# Mutations along a minibinder interface with an Adlercreutzia Panacea domain

The binder covers a surface of helices, strands and loops where aromatic side chains lie among polar groups and exposed backbone. This surface belongs to a Panacea domain-containing protein from Adlercreutzia, and the sequence shown may be just one domain of it. All structures and binding outcomes here are predicted, not measured.

Target sequence: MANIFDVAEFILNDLDTSSTMKLQKIIFYSHAYHLVHYGSPLVNSRVEAWANGPVFPELFSKHRHSFVVAHGHFAPYAPGEKLTTSEVVSIRRALQAFRSKTGSELSELTHSEVPWVKAREGLSPSARSHNEITNAAIRSFYAVGTGANPLFAAR

Starting 67-residue minibinder: NQLEEIVDSIAQAAEYYGVDVRPGVKEIKKLLKKAKKTGDPEIIKEILKLLAKVLKLIAKARKKEKR

The two are predicted to dock like this:
């Protein structure tokens, strides 16, 4: 299990810069991949079902004043611990699937998937929410694979 | 498109601060598609005016948080 700020810095080392929306979604999908393929969380941070898709509020608190972040932005908060093989694989698979996608495209993808949809049940599309998307809900949905999500499609 | 990425992140920040910027963001995205199709630089000026309005709303909410 990794610290979310080390994960964010690993992703930014690969991307150099990212919109904050895209960064949040790549971390979410890396976390989902690790849950499905390794049976444990990538990060210990809480996930919430915001109107624009899943968000890690712990991470958001450190980029709340930025719209784009560069490699090094989270270094003051990161322990600097090396990621394990399973953690690196999970992040690299998410990057392979999504590096060419916009944050908006990833947000729309999450809107079509049960973990976000169920956490938003009964809410208007724009409602502000802190409802949790649990690791169990994430693992349960993505384990069966979907043709619409390239990270979890059959290869 | 870097501008679309920035607009997306602005919407995410507005959500954090509890500011409804959906009408402004929707119009900006519509104008971005039109600018890409037509190449009309006057559409870029209109987009910048809307962006300034959205950013002002977020900045106001950020000041309340720091108080």
């Amino acid at each position: 299990m990794a610290n979310i700020f080390d994960v964010a810095e690993f992703i930014l080392n690969d991307l150099d810069t990212s919109s904050t929306m895209k960064l949040q979604k790549i971390i979410f999908y890396s976390h989902a991949y690790h849950l499905v393929h390794y049976g444990s969380p990538l990060v210990n941070s809480r996930v919430e079902a915001w109107a624009n898709g899943p968000v890690f509020p712990e991470l958001f608190s450190k980029h709340r004043h930025s719209f784009v972040v560069a490699h090094g932005h989270f270094a003051p908060y990161a322990p600097g611990e090396k990621l394990t093989t399973s953690e690196v694989v999970s992040i690299r698979r998410a990057l392979q699937a999504f590096r060419s996608k916009t944050g908006s495209e990833l947000s729309e993808l999450t809107h079509s998937e049960v973990p976000w949809v169920k956490a938003r049940e009964g809410l208007s599309p724009s409602a502000r929410s802190h409802n949790e998307i649990t690791n169990a809900a994430i693992r349960s949905f993505y384990a069966v694979g979907t043709g619409a999500n390239p990270l979890f499609a059959a290869r | 498109n870097q501008l679309e990425e920035i607009v997306d992140s602005i919407a995410q920040a507005a959500e954090y601060y509890g500011v409804d910027v959906r009408p402004g963001v929707k119009e900006i995205k519509k104008l971005l598609k039109k600018a890409k199709k037509t190449g009309d630089p006057e559409i870029i000026k209109e987009i910048l005016k809307l962006l300034a309005k959205v950013l002002k709303l977020i900045a106001k909410a950020r000041k309340k948080e720091k108080r």

Each candidate is made from the running best and compared with it.

## Helix 1 and its supporting contacts

Candidate 1 carries E5D, and predicted affinity rises. The shorter acid still rests against target S19 and T102 and hydrogen-bonds to the G103 backbone, although the bond to S19 is absent in this model. No new contact explains the gain, but aspartate may fit this polar edge more easily. D5 is kept.

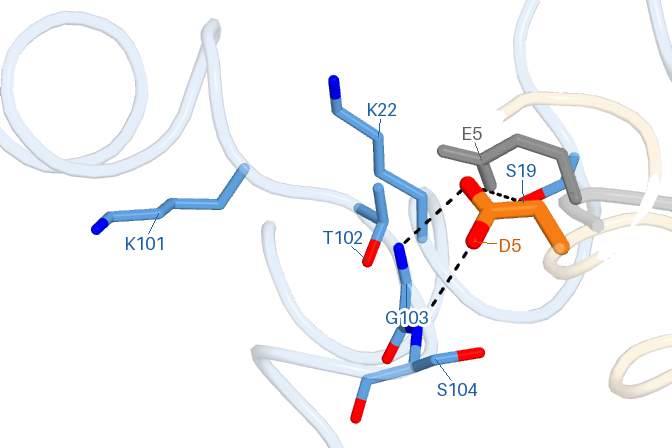
E5D near target S19, T102, G103 and S104, with the old side chain gray, the new one orange and target residues blue. Each close-up shows one of several predicted models, with close polar atoms joined by dashes; the discussion ignores those that don't recur across predictions.

In candidate 2, Y17W is expected to help. Tyrosine lies against target R64 and hydrogen-bonds to H65, whereas tryptophan lies against both. The broader ring may make up for that lost bond and for others lost at binder S9 and Q12. W17 is carried forward.

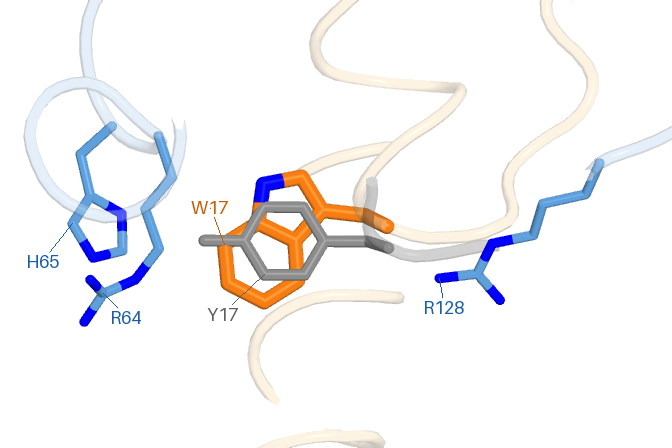
Y17W beside target R64, H65 and R128.

Candidate 3 combines D8K, E15Y and L55I, and predicted affinity falls sharply. Beforehand, binder D8 bonds to target S104, binder E15 engages the target's W50–N52 loop, and L55 in binder helix 3 touches target F67. The mutant cannot be placed reliably, and no single mutation can be blamed.

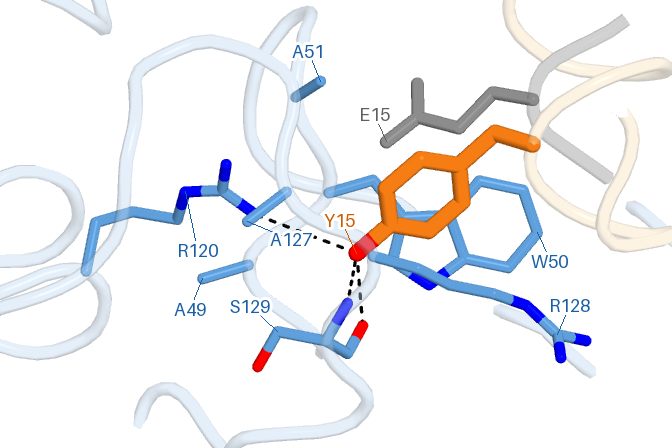
E15Y near target W50, A51 and R128.

Predicted affinity falls with Q12K in candidate 4. Glutamine sits against target M21 and F60, but lysine finds no stable partner and the binder shifts position. A charge is probably hard to accommodate among these nonpolar side chains.

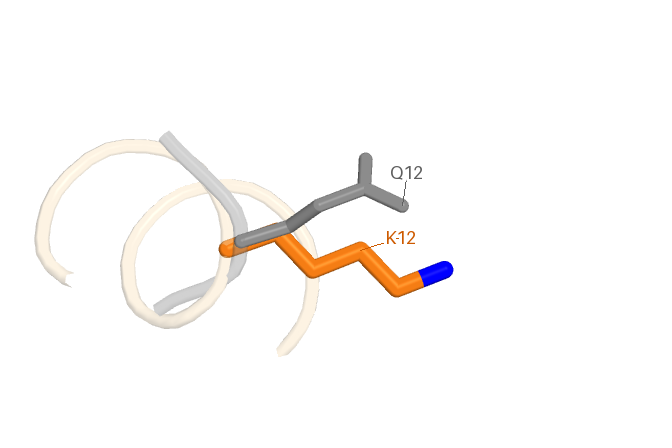
Q12K, with the old binder overlaid on the new pose and no target residue close enough to draw.

Candidate 5, E15D, is expected to hurt. Aspartate preserves the packing and hydrogen bonds at the target's W50–N52 loop, but its backbone no longer bonds to target R128. Binder D5 also loses bonds to target S19 and S104, while binder S9 and Q12 gain contacts. Reaching the loop with a shorter side chain may displace the helix.

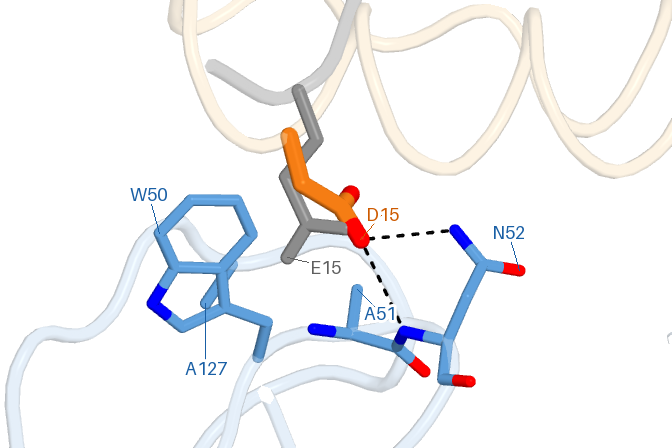
E15D beside target W50, A51 and N52.

With E15S in candidate 6, predicted affinity falls steeply. The binder no longer has a dependable placement. Serine is plausibly too small to replace either glutamate's packing against target W50 and A51 or its bonds to A51 and N52.

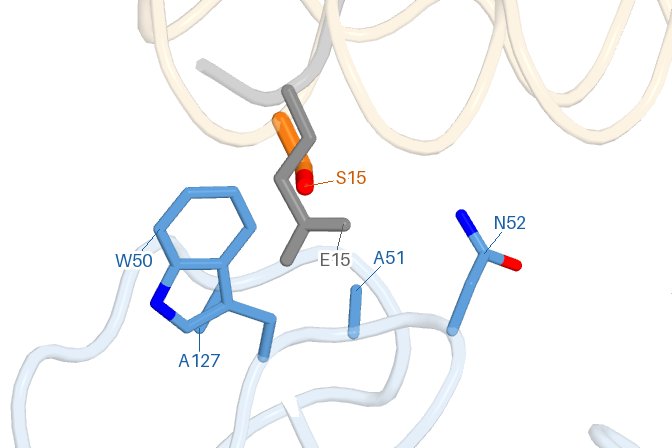
E15S near target W50, A51 and N52.

Candidate 7 introduces A13I, which is expected to hurt greatly. Alanine touches target F67, and isoleucine reaches S66 as well. Some contacts form elsewhere, but binder D5 loses bonds to target S19 and S104, and the binder E15 backbone releases target R128. The branched side chain may wedge the helix out of position.

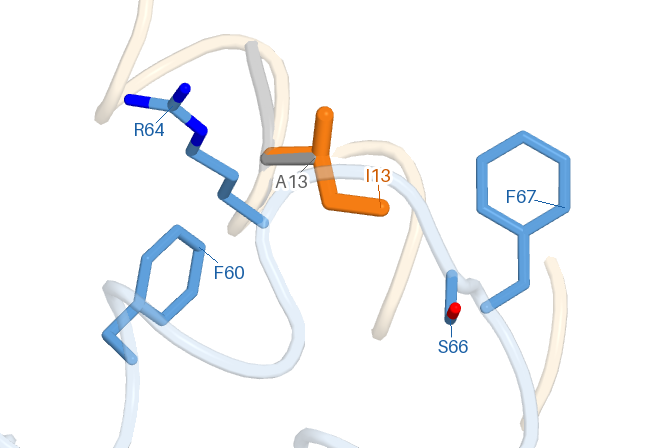
A13I among target F60, R64, S66 and F67.

## The loop and helix 2

G18K, in candidate 8, is expected to help. Glycine in the loop after binder helix 1 only grazes target R128, while lysine lies against it, and the binder Y16 backbone loses its bond to that arginine. Since lysine and arginine are both positive, the benefit may come from lysine's hydrocarbon stem. K18 joins the running best.

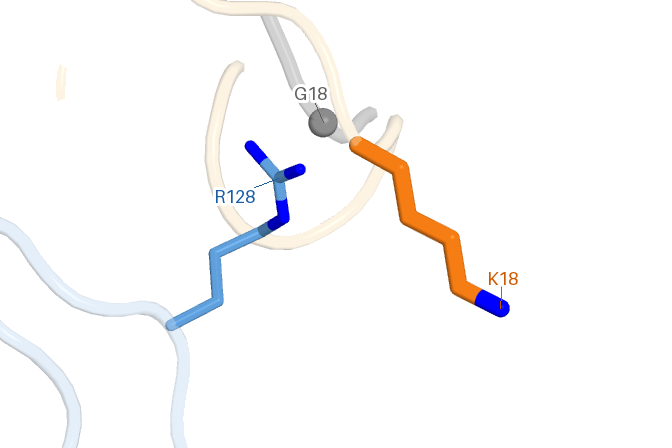
G18K beside target R128.

Candidate 9 places R22T in helix 2, and predicted affinity rises. Arginine packs against target S126 and hydrogen-bonds to it, whereas threonine hardly reaches it. The contacts do not explain the improvement. T22 is retained.

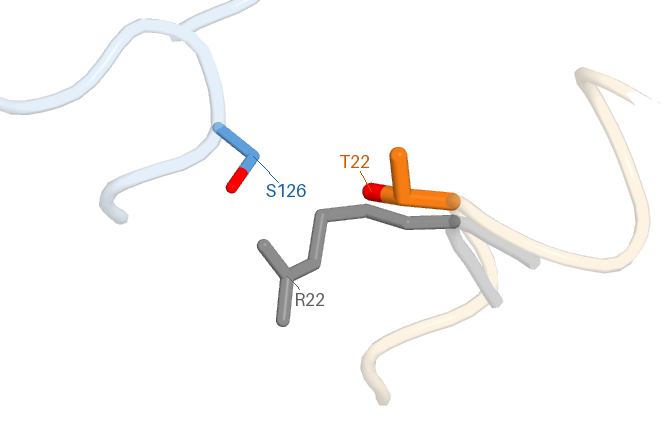
R22T beside target S126.

## Helices 1 and 3

Candidate 10 combines S9Y, A11I and E65S, a set expected to hurt severely. Beforehand, binder S9 bonds to the target M21 backbone and touches target F67, binder A11 skims target N52, and binder E65 has no steady partner. No reliable complex emerges afterward. Crowding by tyrosine is plausible, but the mutations are not tested separately.

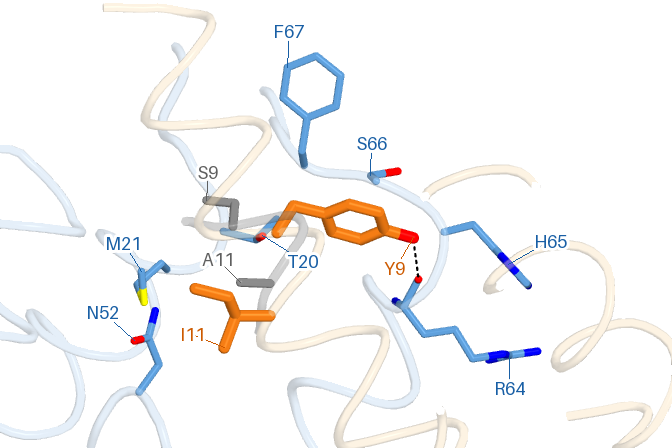
S9Y and A11I near target T20, M21, N52 and F67.

Predicted affinity falls sharply for candidate 11, D5Y. Aspartate bonds to target S19 and the G103 and S104 backbone, while tyrosine leaves that site for target V68. Binder I6 moves from target V68 to F67, and binder Q12 loses target W50 and V55. Together with E5D, this suggests that the site favors a compact hydrogen-bond acceptor.

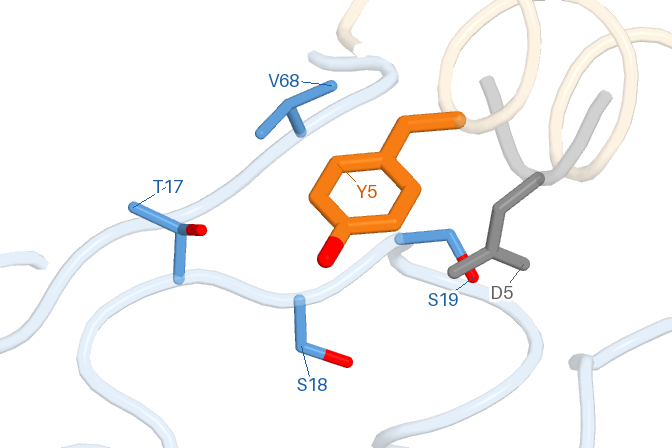
D5Y near target S19 and V68, with the old binder overlaid on the new pose.

In candidate 12, R62Q in helix 3 is expected to help. Glutamine stays against target H65 without arginine's hydrogen bond. New bonds link the binder E4 backbone to target S104 and binder Q12 to target K25. Removing a positive charge near target R64 may also contribute. Q62 is kept.

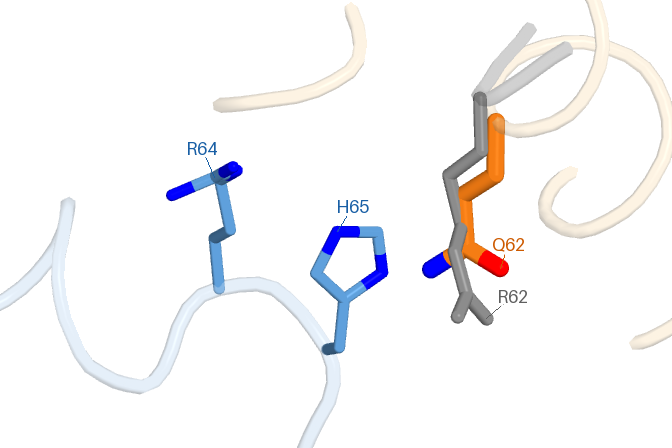
R62Q beside target R64 and H65.

## The contact face of helix 1

Candidate 13 repeats A13I on the updated running best, and predicted affinity again falls steeply. Alanine's contacts with target F60 and F67 give way to contacts with S66 and F67, and binder S9, Q12 and E15 all lose hydrogen bonding. The same result in both backgrounds suggests that space here is tight.

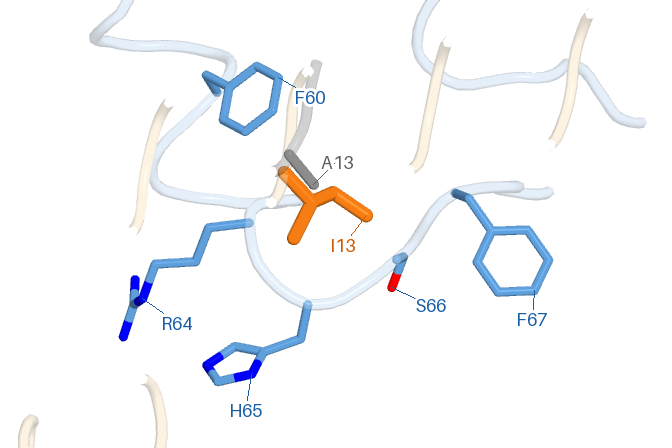
A13I among target F60, R64, H65, S66 and F67.

Candidate 14 brings together N1S, I6L and Q12M, and predicted affinity rises. Binder position 1 still only brushes target T102, while position 6 trades a glancing contact with target V68 for packing against F67. Methionine gives up glutamine's bond to target K25, keeps target M21, W50, V55 and F60, and adds T20 and Q24. A flexible nonpolar chain should suit this largely hydrophobic patch, although its share of the gain is not isolated. All three mutations are carried forward.

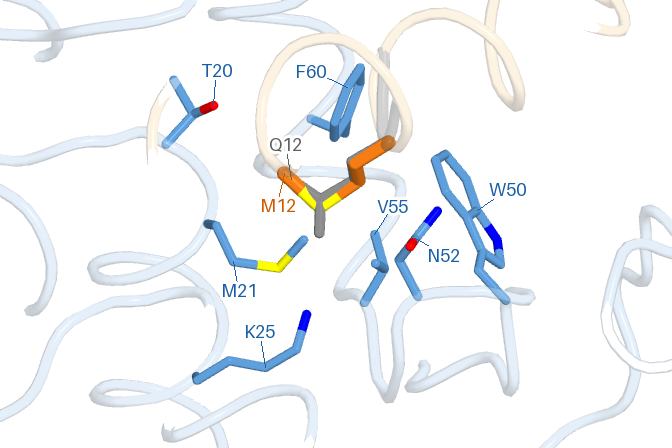
Q12M among target T20, M21, W50, V55 and F60.

E15Y alone, in candidate 15, is expected to hurt. Tyrosine remains against target W50 and A51 and gains contacts with R128 and S129, but it loses glutamate's bonds to target A51 and N52. The new contacts apparently do not compensate for the carboxylate.

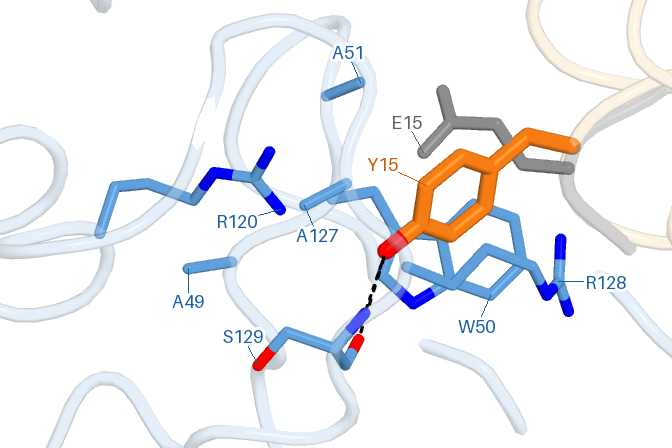
E15Y near target W50, A51, R128 and S129.

Candidate 16 carries I10L, and predicted affinity falls. Both isomers rest against target F67, and the bond between binder D5 and target S104 merely rearranges. The contacts offer no clear explanation.

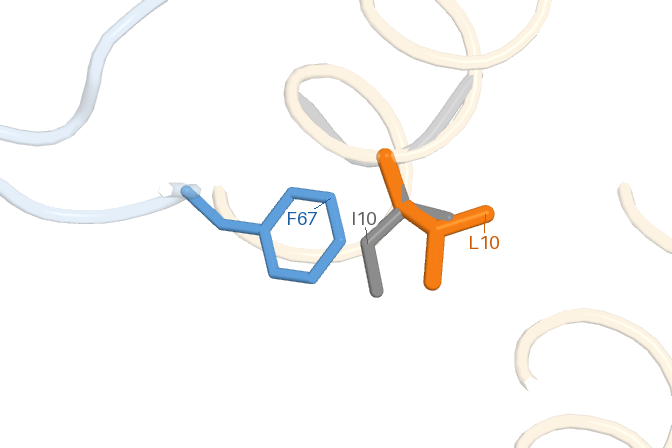
I10L beside target F67.

W17F is expected to hurt in candidate 17. Phenylalanine still lies against target R64 and H65, but lacks the ring NH with which tryptophan now bonds to the R64 backbone. Binder E15 also loses its bond to the target N52 backbone. Tryptophan's advantage over both tyrosine and phenylalanine may come from pairing a broad ring with a well-placed donor.

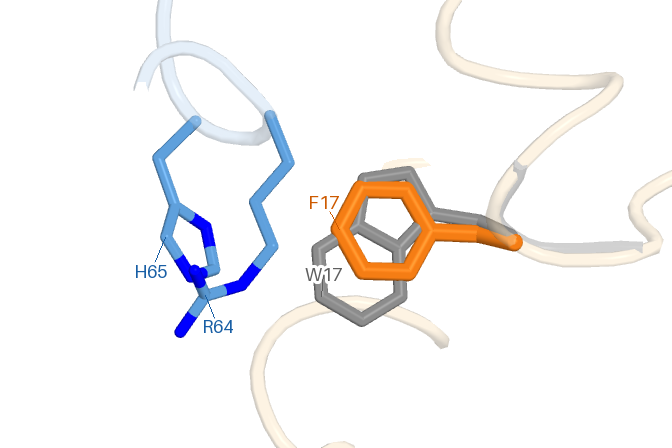
W17F beside target R64 and H65.

## The whole interface

Candidate 14 is the best design overall, carrying N1S, E5D, I6L, Q12M, Y17W, G18K, R22T and R62Q. Its predicted affinity is far above that of the starting design, and its interface is modelled with confidence.

Final sequence: SQLEDLVDSIAMAAEYWKVDVTPGVKEIKKLLKKAKKTGDPEIIKEILKLLAKVLKLIAKAQKKEKR

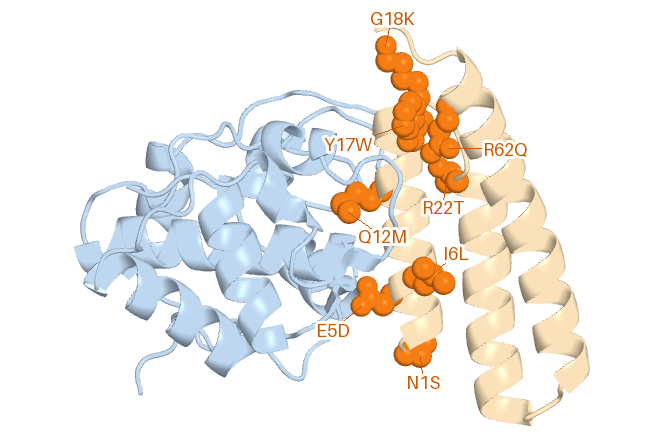
The final complex, with the target pale blue, the binder pale orange and side chains that differ from the start as orange spheres.

The predictions favor a binder whose first helix carries the interface, with acidic anchors on either side of a nonpolar center. Aspartate suits binder position 5, beside target S19 and T102–S104, while position 15 favors the longer glutamate for the target's W50–N52 loop. Between them, binder L6, S9, I10 and A13 gather around target F67 with support from binder L55, and binder M12 covers target M21, W50, V55 and F60. The evidence for L6 and M12 comes only from a combined change.

Around this center, the models prefer tryptophan at binder position 17 against target R64 and H65, lysine at 18 against target R128, and threonine at 22 and glutamine at 62 over arginine. They disfavor tyrosine at 5, leucine at 10, lysine at 12, the bulk of isoleucine at 13, shorter side chains or tyrosine at 15, and smaller rings at 17.